Side-chain changes in a nanobody directed at a HesB/YadR/YfhF-family protein

A phenylalanine at the end of a helix is the most distinctive residue of this site on a HesB/YadR/YfhF-family protein from an Actinomycetes bacterium. The binder is a nanobody, numbered sequentially rather than by an antibody scheme. All structures and outcomes here are computational predictions about the interface, and none is a measurement.

Target sequence: MIELTEWAREIVTKSQAAAARFNPSARIRLARVGGEVRAELTDQPSAEDQVVPVGSVELYVESGLEGLLDVEEPHDRLVLRPLGSAPNARGH

Starting nanobody: QVQLVESGGGLVQPGRSLRLSCAASGYTGSFFASAWYRQAPGKQRELVASILSLGLTQYADSVKGRFTISRDNGKNTVYLQMNSLKPEDTAVYYCNVELGKYWGQGTQVTVSS

A model of the two together, with the target as the first chain:
Amino acid sequence: MIELTEWAREIVTKSQAAAARFNPSARIRLARVGGEVRAELTDQPSAEDQVVPVGSVELYVESGLEGLLDVEEPHDRLVLRPLGSAPNARGH
Amino acid sequence: QVQLVESGGGLVQPGRSLRLSCAASGYTGSFFASAWYRQAPGKQRELVASILSLGLTQYADSVKGRFTISRDNGKNTVYLQMNSLKPEDTAVYYCNVELGKYWGQGTQVTVSS
Repeated sequence: MIELTEWAREIVTKSQAAAARFNPSARIRLARVGGEVRAELTDQPSAEDQVVPVGSVELYVESGLEGLLDVEEPHDRLVLRPLGSAPNARGH
Repeated sequence: QVQLVESGGGLVQPGRSLRLSCAASGYTGSFFASAWYRQAPGKQRELVASILSLGLTQYADSVKGRFTISRDNGKNTVYLQMNSLKPEDTAVYYCNVELGKYWGQGTQVTVSS
């Protein structure tokens, strides 16, 4: 199960909108790389990806990941924490 | 009061490389989105490459595999590495941040034999 904090939902939505201005077929995909969650753009997500609705857009997440997607500064980095974790404080 | 200063443009021969830099001042924190655009004489300004806060990158088809956008996490600086330059890459290159909100004044790149 993948849940998103309000901050993470905002960052995903803004990033999808920005990417779509250049390539309407682009989708955001998350995967664990080297112990960290990493984001990428793809127009061919894997058939095995989890499809997580975020408002009007869809977020693709590598199979087997679960938890709470939150944001850390700097650069609005996505992190994956245990379900039920308190959302990070937004610094501004 | 955000100011963007491009540098690294110039005249080079086909097949050579240039690295453009865009340094930002007057802004605290990190940009959500940074991009390079270019405009050749008689043509519309076009997006060349973009990089978003999550490290997501996009490129125009004409530059894929030759150009690389990157950023310096510590200095609010965005780079465009341009390899295998062609005469068709001749243009004024503009740095842009925050999806069109702030623009630099441009740096000329001329690729000619």

At the outset, the binder's CDR2 spans the target's helix, which ends at Phe22, and the neighbouring strands. Binder Leu54 lies against target Ile11, Ala39 and Leu78, and binder Leu56 against target Ile28 and Ala39 to Leu41. Each variant modifies the running best and is compared with it.

(1) With p.Leu99Val in CDR3, predicted affinity is essentially unchanged. Leucine rests on target Ala18, whereas the shorter valine meets target Arg21, apparently an even exchange. The starting design remains the running best.

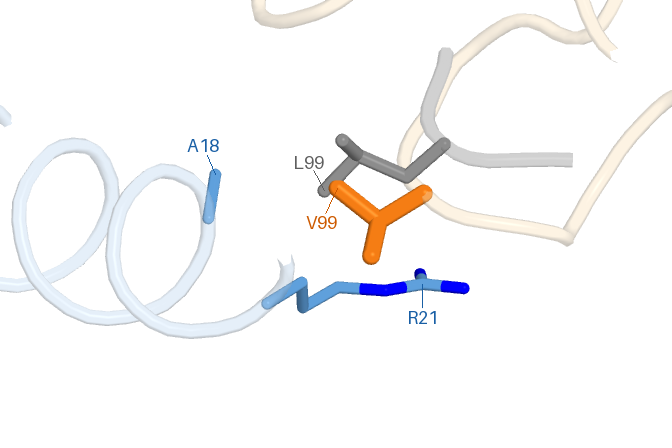
Substitution p.Leu99Val near target Ala18 and Arg21, with the old side chain gray, the new one orange and target residues blue. Each close-up shows one of several predicted models, with close polar atoms joined by dashes; the text goes by what most predictions agree on, which may be fewer bonds.

(2) Predicted affinity falls with p.Thr57Gly in CDR2. Threonine only grazes target Leu41, and glycine makes no lasting contact. Although binder Tyr37 gains a hydrogen bond to target Arg21, binder Leu54 and Leu56 lose target Ala39 and Ile28, respectively. Glycine's flexibility may loosen the loop, and it is not retained.

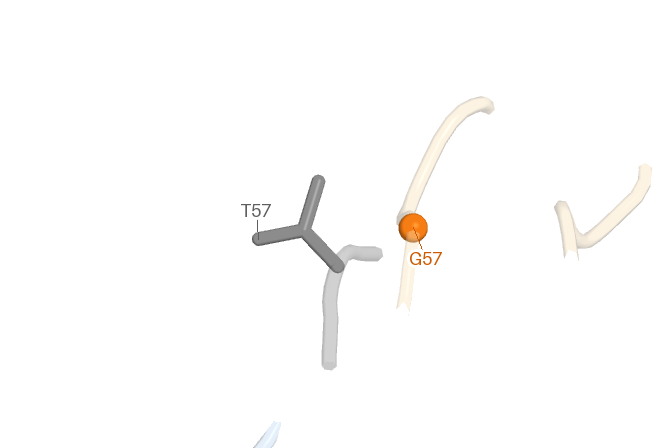
Substitution p.Thr57Gly, with no target residue near enough to draw.

(3) Combining p.Leu56Trp and p.Gln58Tyr lowers predicted affinity sharply. Leu56 originally fits against the target's strands, while Gln58 touches target Phe22 and Leu41 and hydrogen-bonds to the Ala19 backbone. The variant cannot be placed reliably, perhaps because the rings are too bulky, and both are discarded.

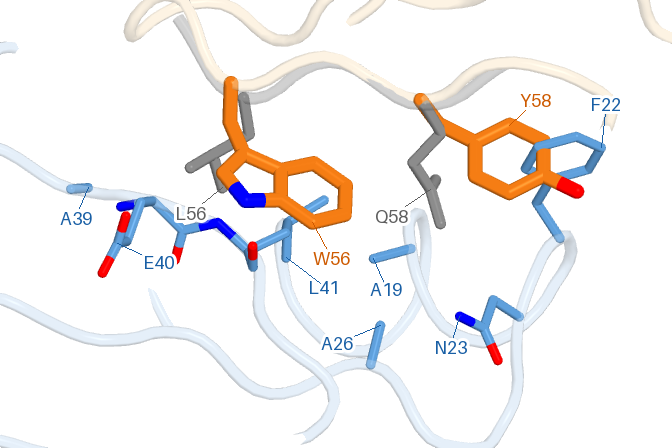
Substitutions p.Leu56Trp and p.Gln58Tyr, overlaid on the earlier pose near target Ala19, Phe22 and Leu41.

(4) The pair p.Ala33Ser and p.Ser50Phe raises predicted affinity. Position 33 makes no stable contact in either form, but Phe50 reaches target Ala19 and Phe22, which serine did not. Binder Ser30 gains a hydrogen bond to the target Pro74 backbone, while binder Gln58 leaves target Ala19. Burial of nonpolar surface by the new ring is a plausible cause, though not isolated. Both substitutions enter the running best.

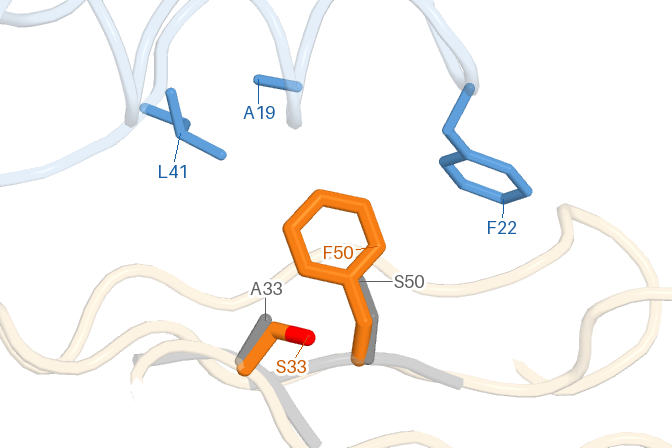
Substitutions p.Ser50Phe and p.Ala33Ser near target Ala19, Phe22 and Leu41.

(5) Introducing p.Ser30His and p.Ser53Thr leaves predicted affinity about level. His30 gives up serine's bond to the target Pro74 backbone and merely brushes target Asp76. Thr53 still touches Asp76, but without serine's hydrogen bond. These bonds seem dispensable here, and the running best stands.

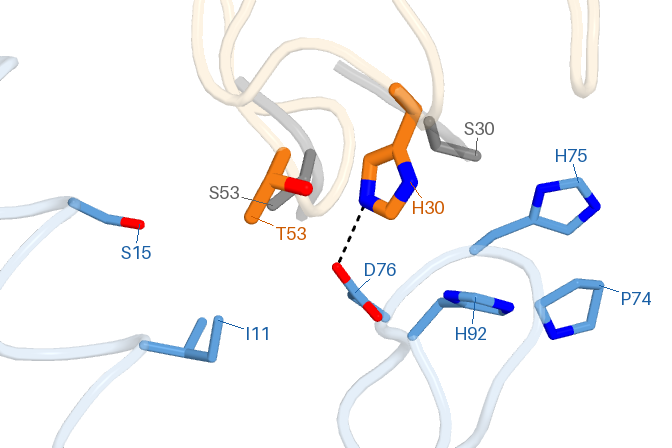
Substitutions p.Ser53Thr and p.Ser30His near target Pro74, His75 and Asp76.

(6) For p.Gln58Arg with p.Leu99Asp, predicted affinity drops. Arg58 keeps glutamine's contact with target Phe22 and adds Leu41. Asp99 trades leucine's packing on target Ala18 for a salt bridge with Arg21, and binder Phe32 also loses Ala18. The charge pair may not repay the lost nonpolar contact. Neither substitution is kept.

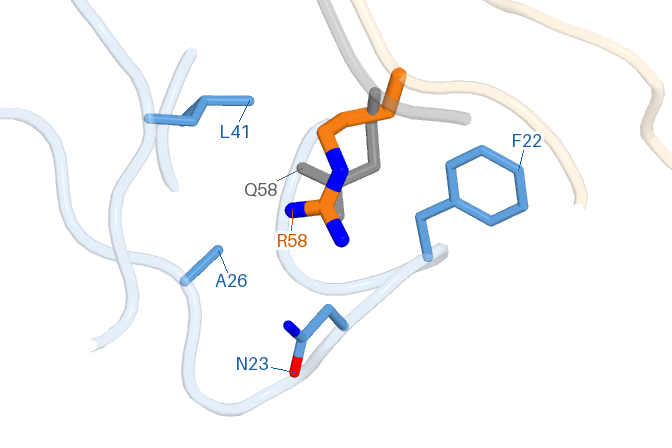
Substitution p.Gln58Arg near target Phe22, Asn23 and Leu41.

(7) A steep fall in predicted affinity follows p.Leu56Tyr with p.Tyr59Phe. No dependable pose emerges, so the new contacts are unknown. Tyr59 had only skimmed target Phe22, whereas Leu56 lay against target Ile28 and Ala39 to Leu41, making the ring at 56 the likelier cause. The pair is set aside.

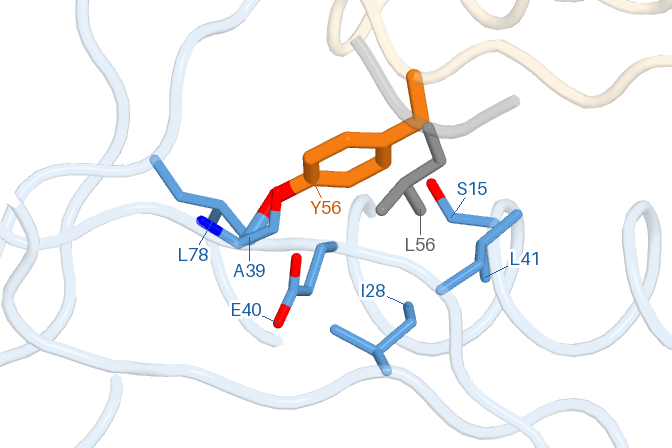
Substitution p.Leu56Tyr near target Ile28, Ala39, Glu40 and Leu41.

(8) On its own, p.Ser53Arg increases predicted affinity. Serine's hydrogen bond to target Asp76 becomes a salt bridge, suggesting that a long, positive side chain suits this carboxylate. Binder Ala35 and Leu52 also gain contact with target Phe22, although binder Ser30 loses its bond to target Pro74. Arg53 is carried forward.

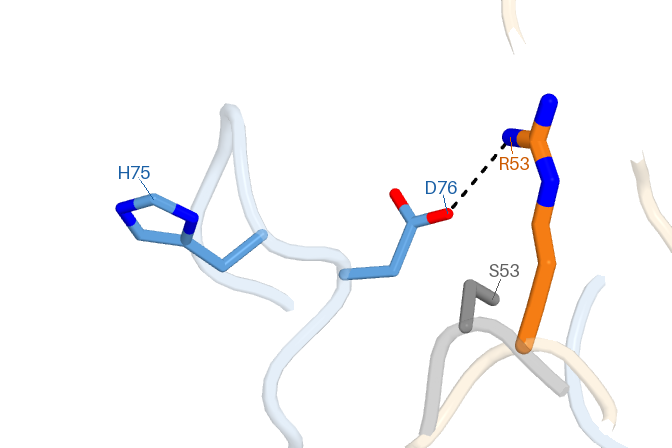
Substitution p.Ser53Arg near target His75 and Asp76.

(9) Predicted affinity declines with p.Ser33Thr in CDR1. Serine lightly touches target Phe22, and threonine is similarly tentative against Ala18 and Phe22. Binder Leu52, however, exchanges those residues for target Ser15, so the added methyl may displace this neighbour. Ser33 stays.

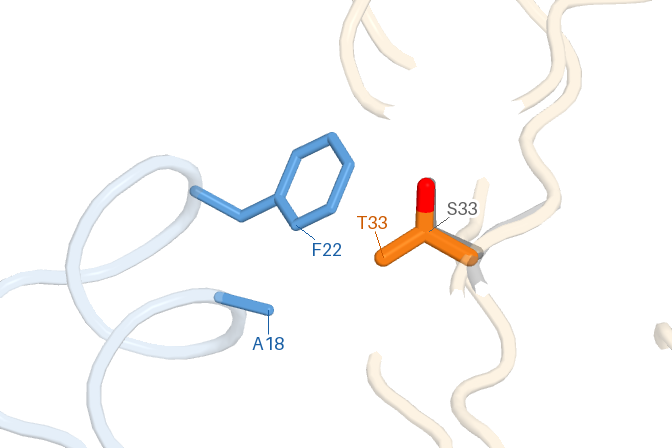
Substitution p.Ser33Thr near target Ala18 and Phe22.

(10) Together, p.Phe50Ser and p.Leu52Ala cause a large fall in predicted affinity. Ser50 still meets target Phe22 but loses Leu41, while Ala52 touches target Ser15 in place of Ala18, Ala19 and Phe22. Binder Gln58 also loses a hydrogen bond to target Asn23. The smaller side chains probably leave the helix poorly covered, and the running best is unchanged.

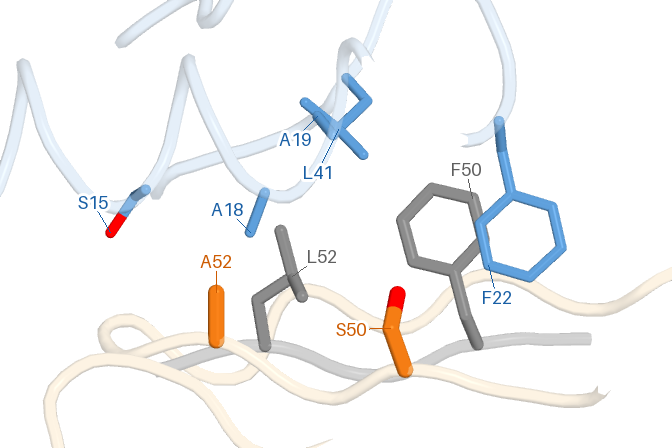
Substitutions p.Leu52Ala and p.Phe50Ser near target Ser15, Ala18, Ala19, Phe22 and Leu41.

(11) When p.Leu99Asp is made alone, predicted affinity falls greatly. Leucine in the running best covers target Ala18, Arg21 and Phe22; aspartate retains only Arg21, through a salt bridge. Binder Phe32, Ala35 and Leu52 lose helix contacts too. Since valine was tolerated earlier, nonpolar character appears to matter more than exact size. Leu99 is retained.

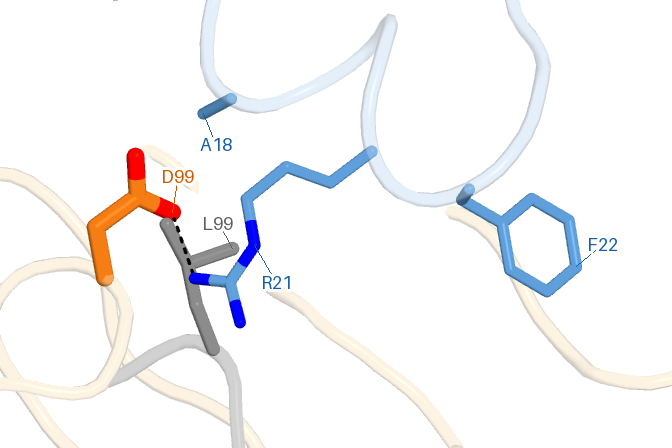
Substitution p.Leu99Asp near target Ala18, Arg21 and Phe22.

(12) With p.Phe50Ile and p.Leu56Gln, predicted affinity is much lower, and the binding arrangement becomes uncertain. The pair removes the ring beside target Phe22 and Leu41 and puts a polar amide in place of the leucine against target Ile28 and Ala39. Either could be responsible, and neither is adopted.

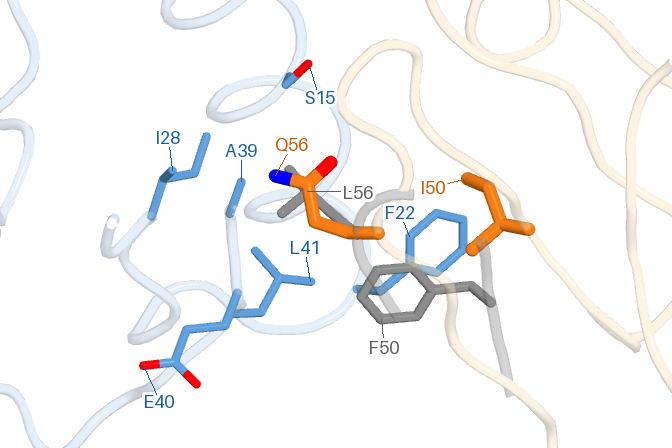
Substitutions p.Leu56Gln and p.Phe50Ile near target Phe22, Ile28, Ala39 and Leu41.

(13) Pairing p.Leu56Tyr with p.Leu99Ile reduces predicted affinity severely. The original leucines cover the target's strands and helix, respectively, but no trustworthy pose shows what their replacements do. Position 56 is common to every variant so far that lacks a pose, which implicates it without isolating it. Both leucines stay.

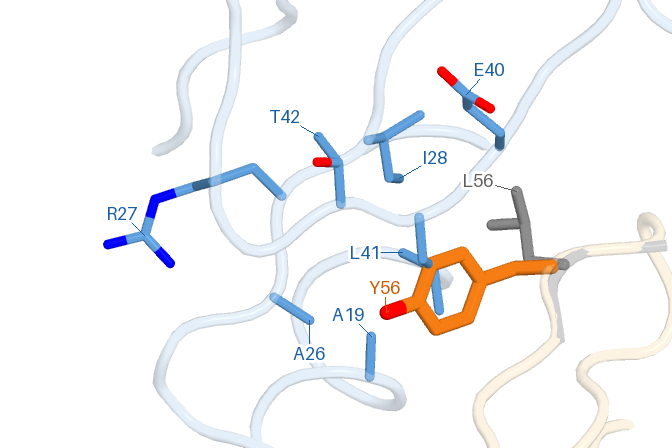
Substitution p.Leu56Tyr, overlaid on the earlier pose near target Ile28, Glu40 and Leu41.

(14) With p.Phe32Met and p.Gly55Asn, predicted affinity rises strongly. Met32 keeps target Lys14 but relinquishes Ser15 and Ala18. Where glycine made no lasting contact, Asn55 hydrogen-bonds to the backbone of target His75 and Asp76. The binder's Leu54 backbone now bonds to Asp76 as well, binder Arg53 reaches target Ile11, and binder Ser33 settles on target Phe22. The amide plausibly anchors CDR2, although methionine's share cannot be separated. This variant becomes the running best.

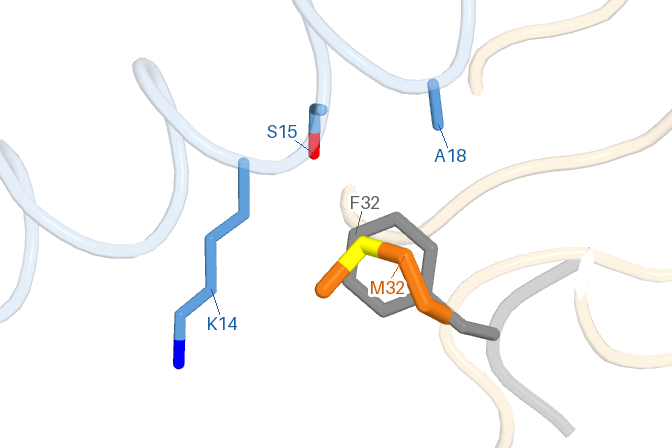
Substitution p.Phe32Met near target Lys14, Ser15 and Ala18.

(15) Under p.Leu52Ile and p.Arg53Ile, predicted affinity decreases. Ile52 preserves leucine's helix contacts and adds target Ser15. Ile53 moves from target Ile11 and Asp76 to Lys14 and Ser15, forfeiting the salt bridge. Asp76 also loses its bridge to binder Arg71 and its bond to the binder's Leu54 backbone. This broken polar network is the likely cost, and the pair is dropped.

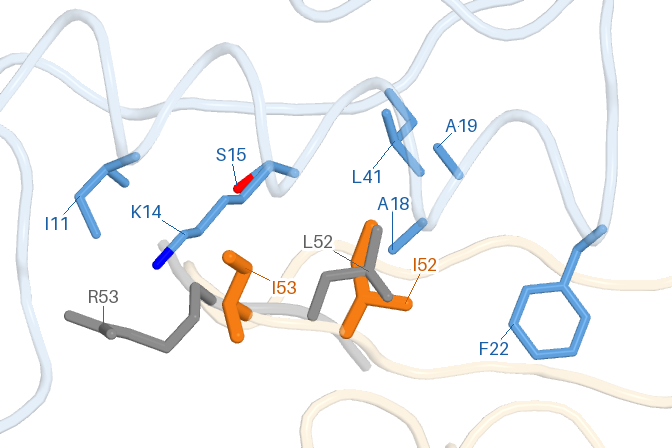
Substitutions p.Leu52Ile and p.Arg53Ile near target Ile11, Lys14, Ser15, Ala18 and Phe22.

(16) Predicted affinity falls for p.Ser33Thr with p.Phe50Ser. Thr33 leaves target Phe22 and only grazes Ala18, while Ser50 keeps none of the ring's contacts with target Phe22 and Leu41. Binder Ala35 and Leu52 also lose Phe22. Binder Gln58 shifts onto target Ala19 and Phe22, apparently without compensating. Neither substitution is carried forward.

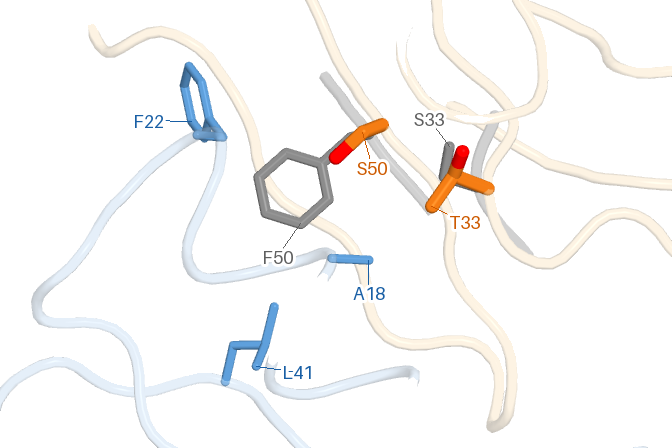
Substitutions p.Phe50Ser and p.Ser33Thr near target Ala18, Phe22 and Leu41.

(17) The combination of p.Arg53Asn and p.Asn55Gly brings predicted affinity down sharply. Neutral Asn53 makes only glancing contacts where arginine paired with target Asp76, and Gly55 cannot supply the amide's bonds to the target His75 and Asp76 backbone. Binder Leu54 loses its hold on target Asp76 and Arg77. This side of CDR2 seems to come loose, and the running best stands.

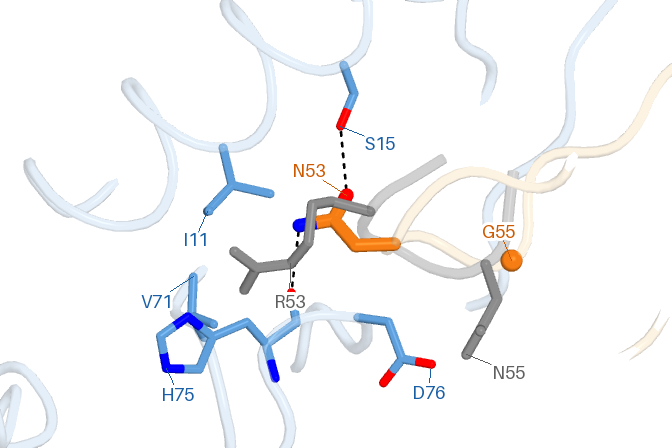
Substitutions p.Arg53Asn and p.Asn55Gly near target Ile11, His75 and Asp76.

The best design overall is variant 14, carrying p.Phe32Met, p.Ala33Ser, p.Ser50Phe, p.Ser53Arg and p.Gly55Asn. Its predicted affinity is far above that of the start, and its interface is modelled with confidence.

Final nanobody: QVQLVESGGGLVQPGRSLRLSCAASGYTGSFMSSAWYRQAPGKQRELVAFILRLNLTQYADSVKGRFTISRDNGKNTVYLQMNSLKPEDTAVYYCNVELGKYWGQGTQVTVSS

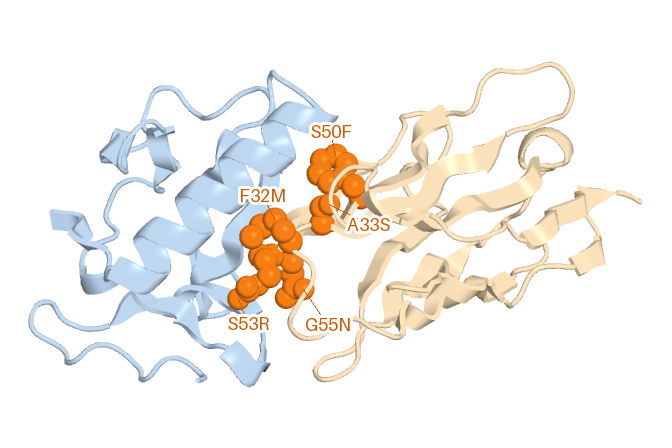
The final complex, with the target pale blue, the binder pale orange and side chains that differ from the start as orange spheres.

The predictions favor a binder that combines nonpolar cover with a polar anchor, mostly through CDR2. Around target Ala18, Ala19, Phe22 and Leu41, they favor an aromatic ring at binder position 50, leucine at 52 and 99, and a small residue at 33. Against the target's strands they favor leucine at 56, with Leu54, never varied, nearby. At target His75 and Asp76 they favor a positive side chain at binder position 53 and an amide at 55 that can bond to the backbone, with framework Arg71 also pairing with the aspartate.

The predictions disfavor aspartate at binder position 99 despite its salt bridge, threonine at 33 and glycine at 57. On evidence from paired substitutions only, they also argue against shrinking 50 and 52, placing aromatic or polar residues at 56, and stripping away the side chains that hold target Asp76.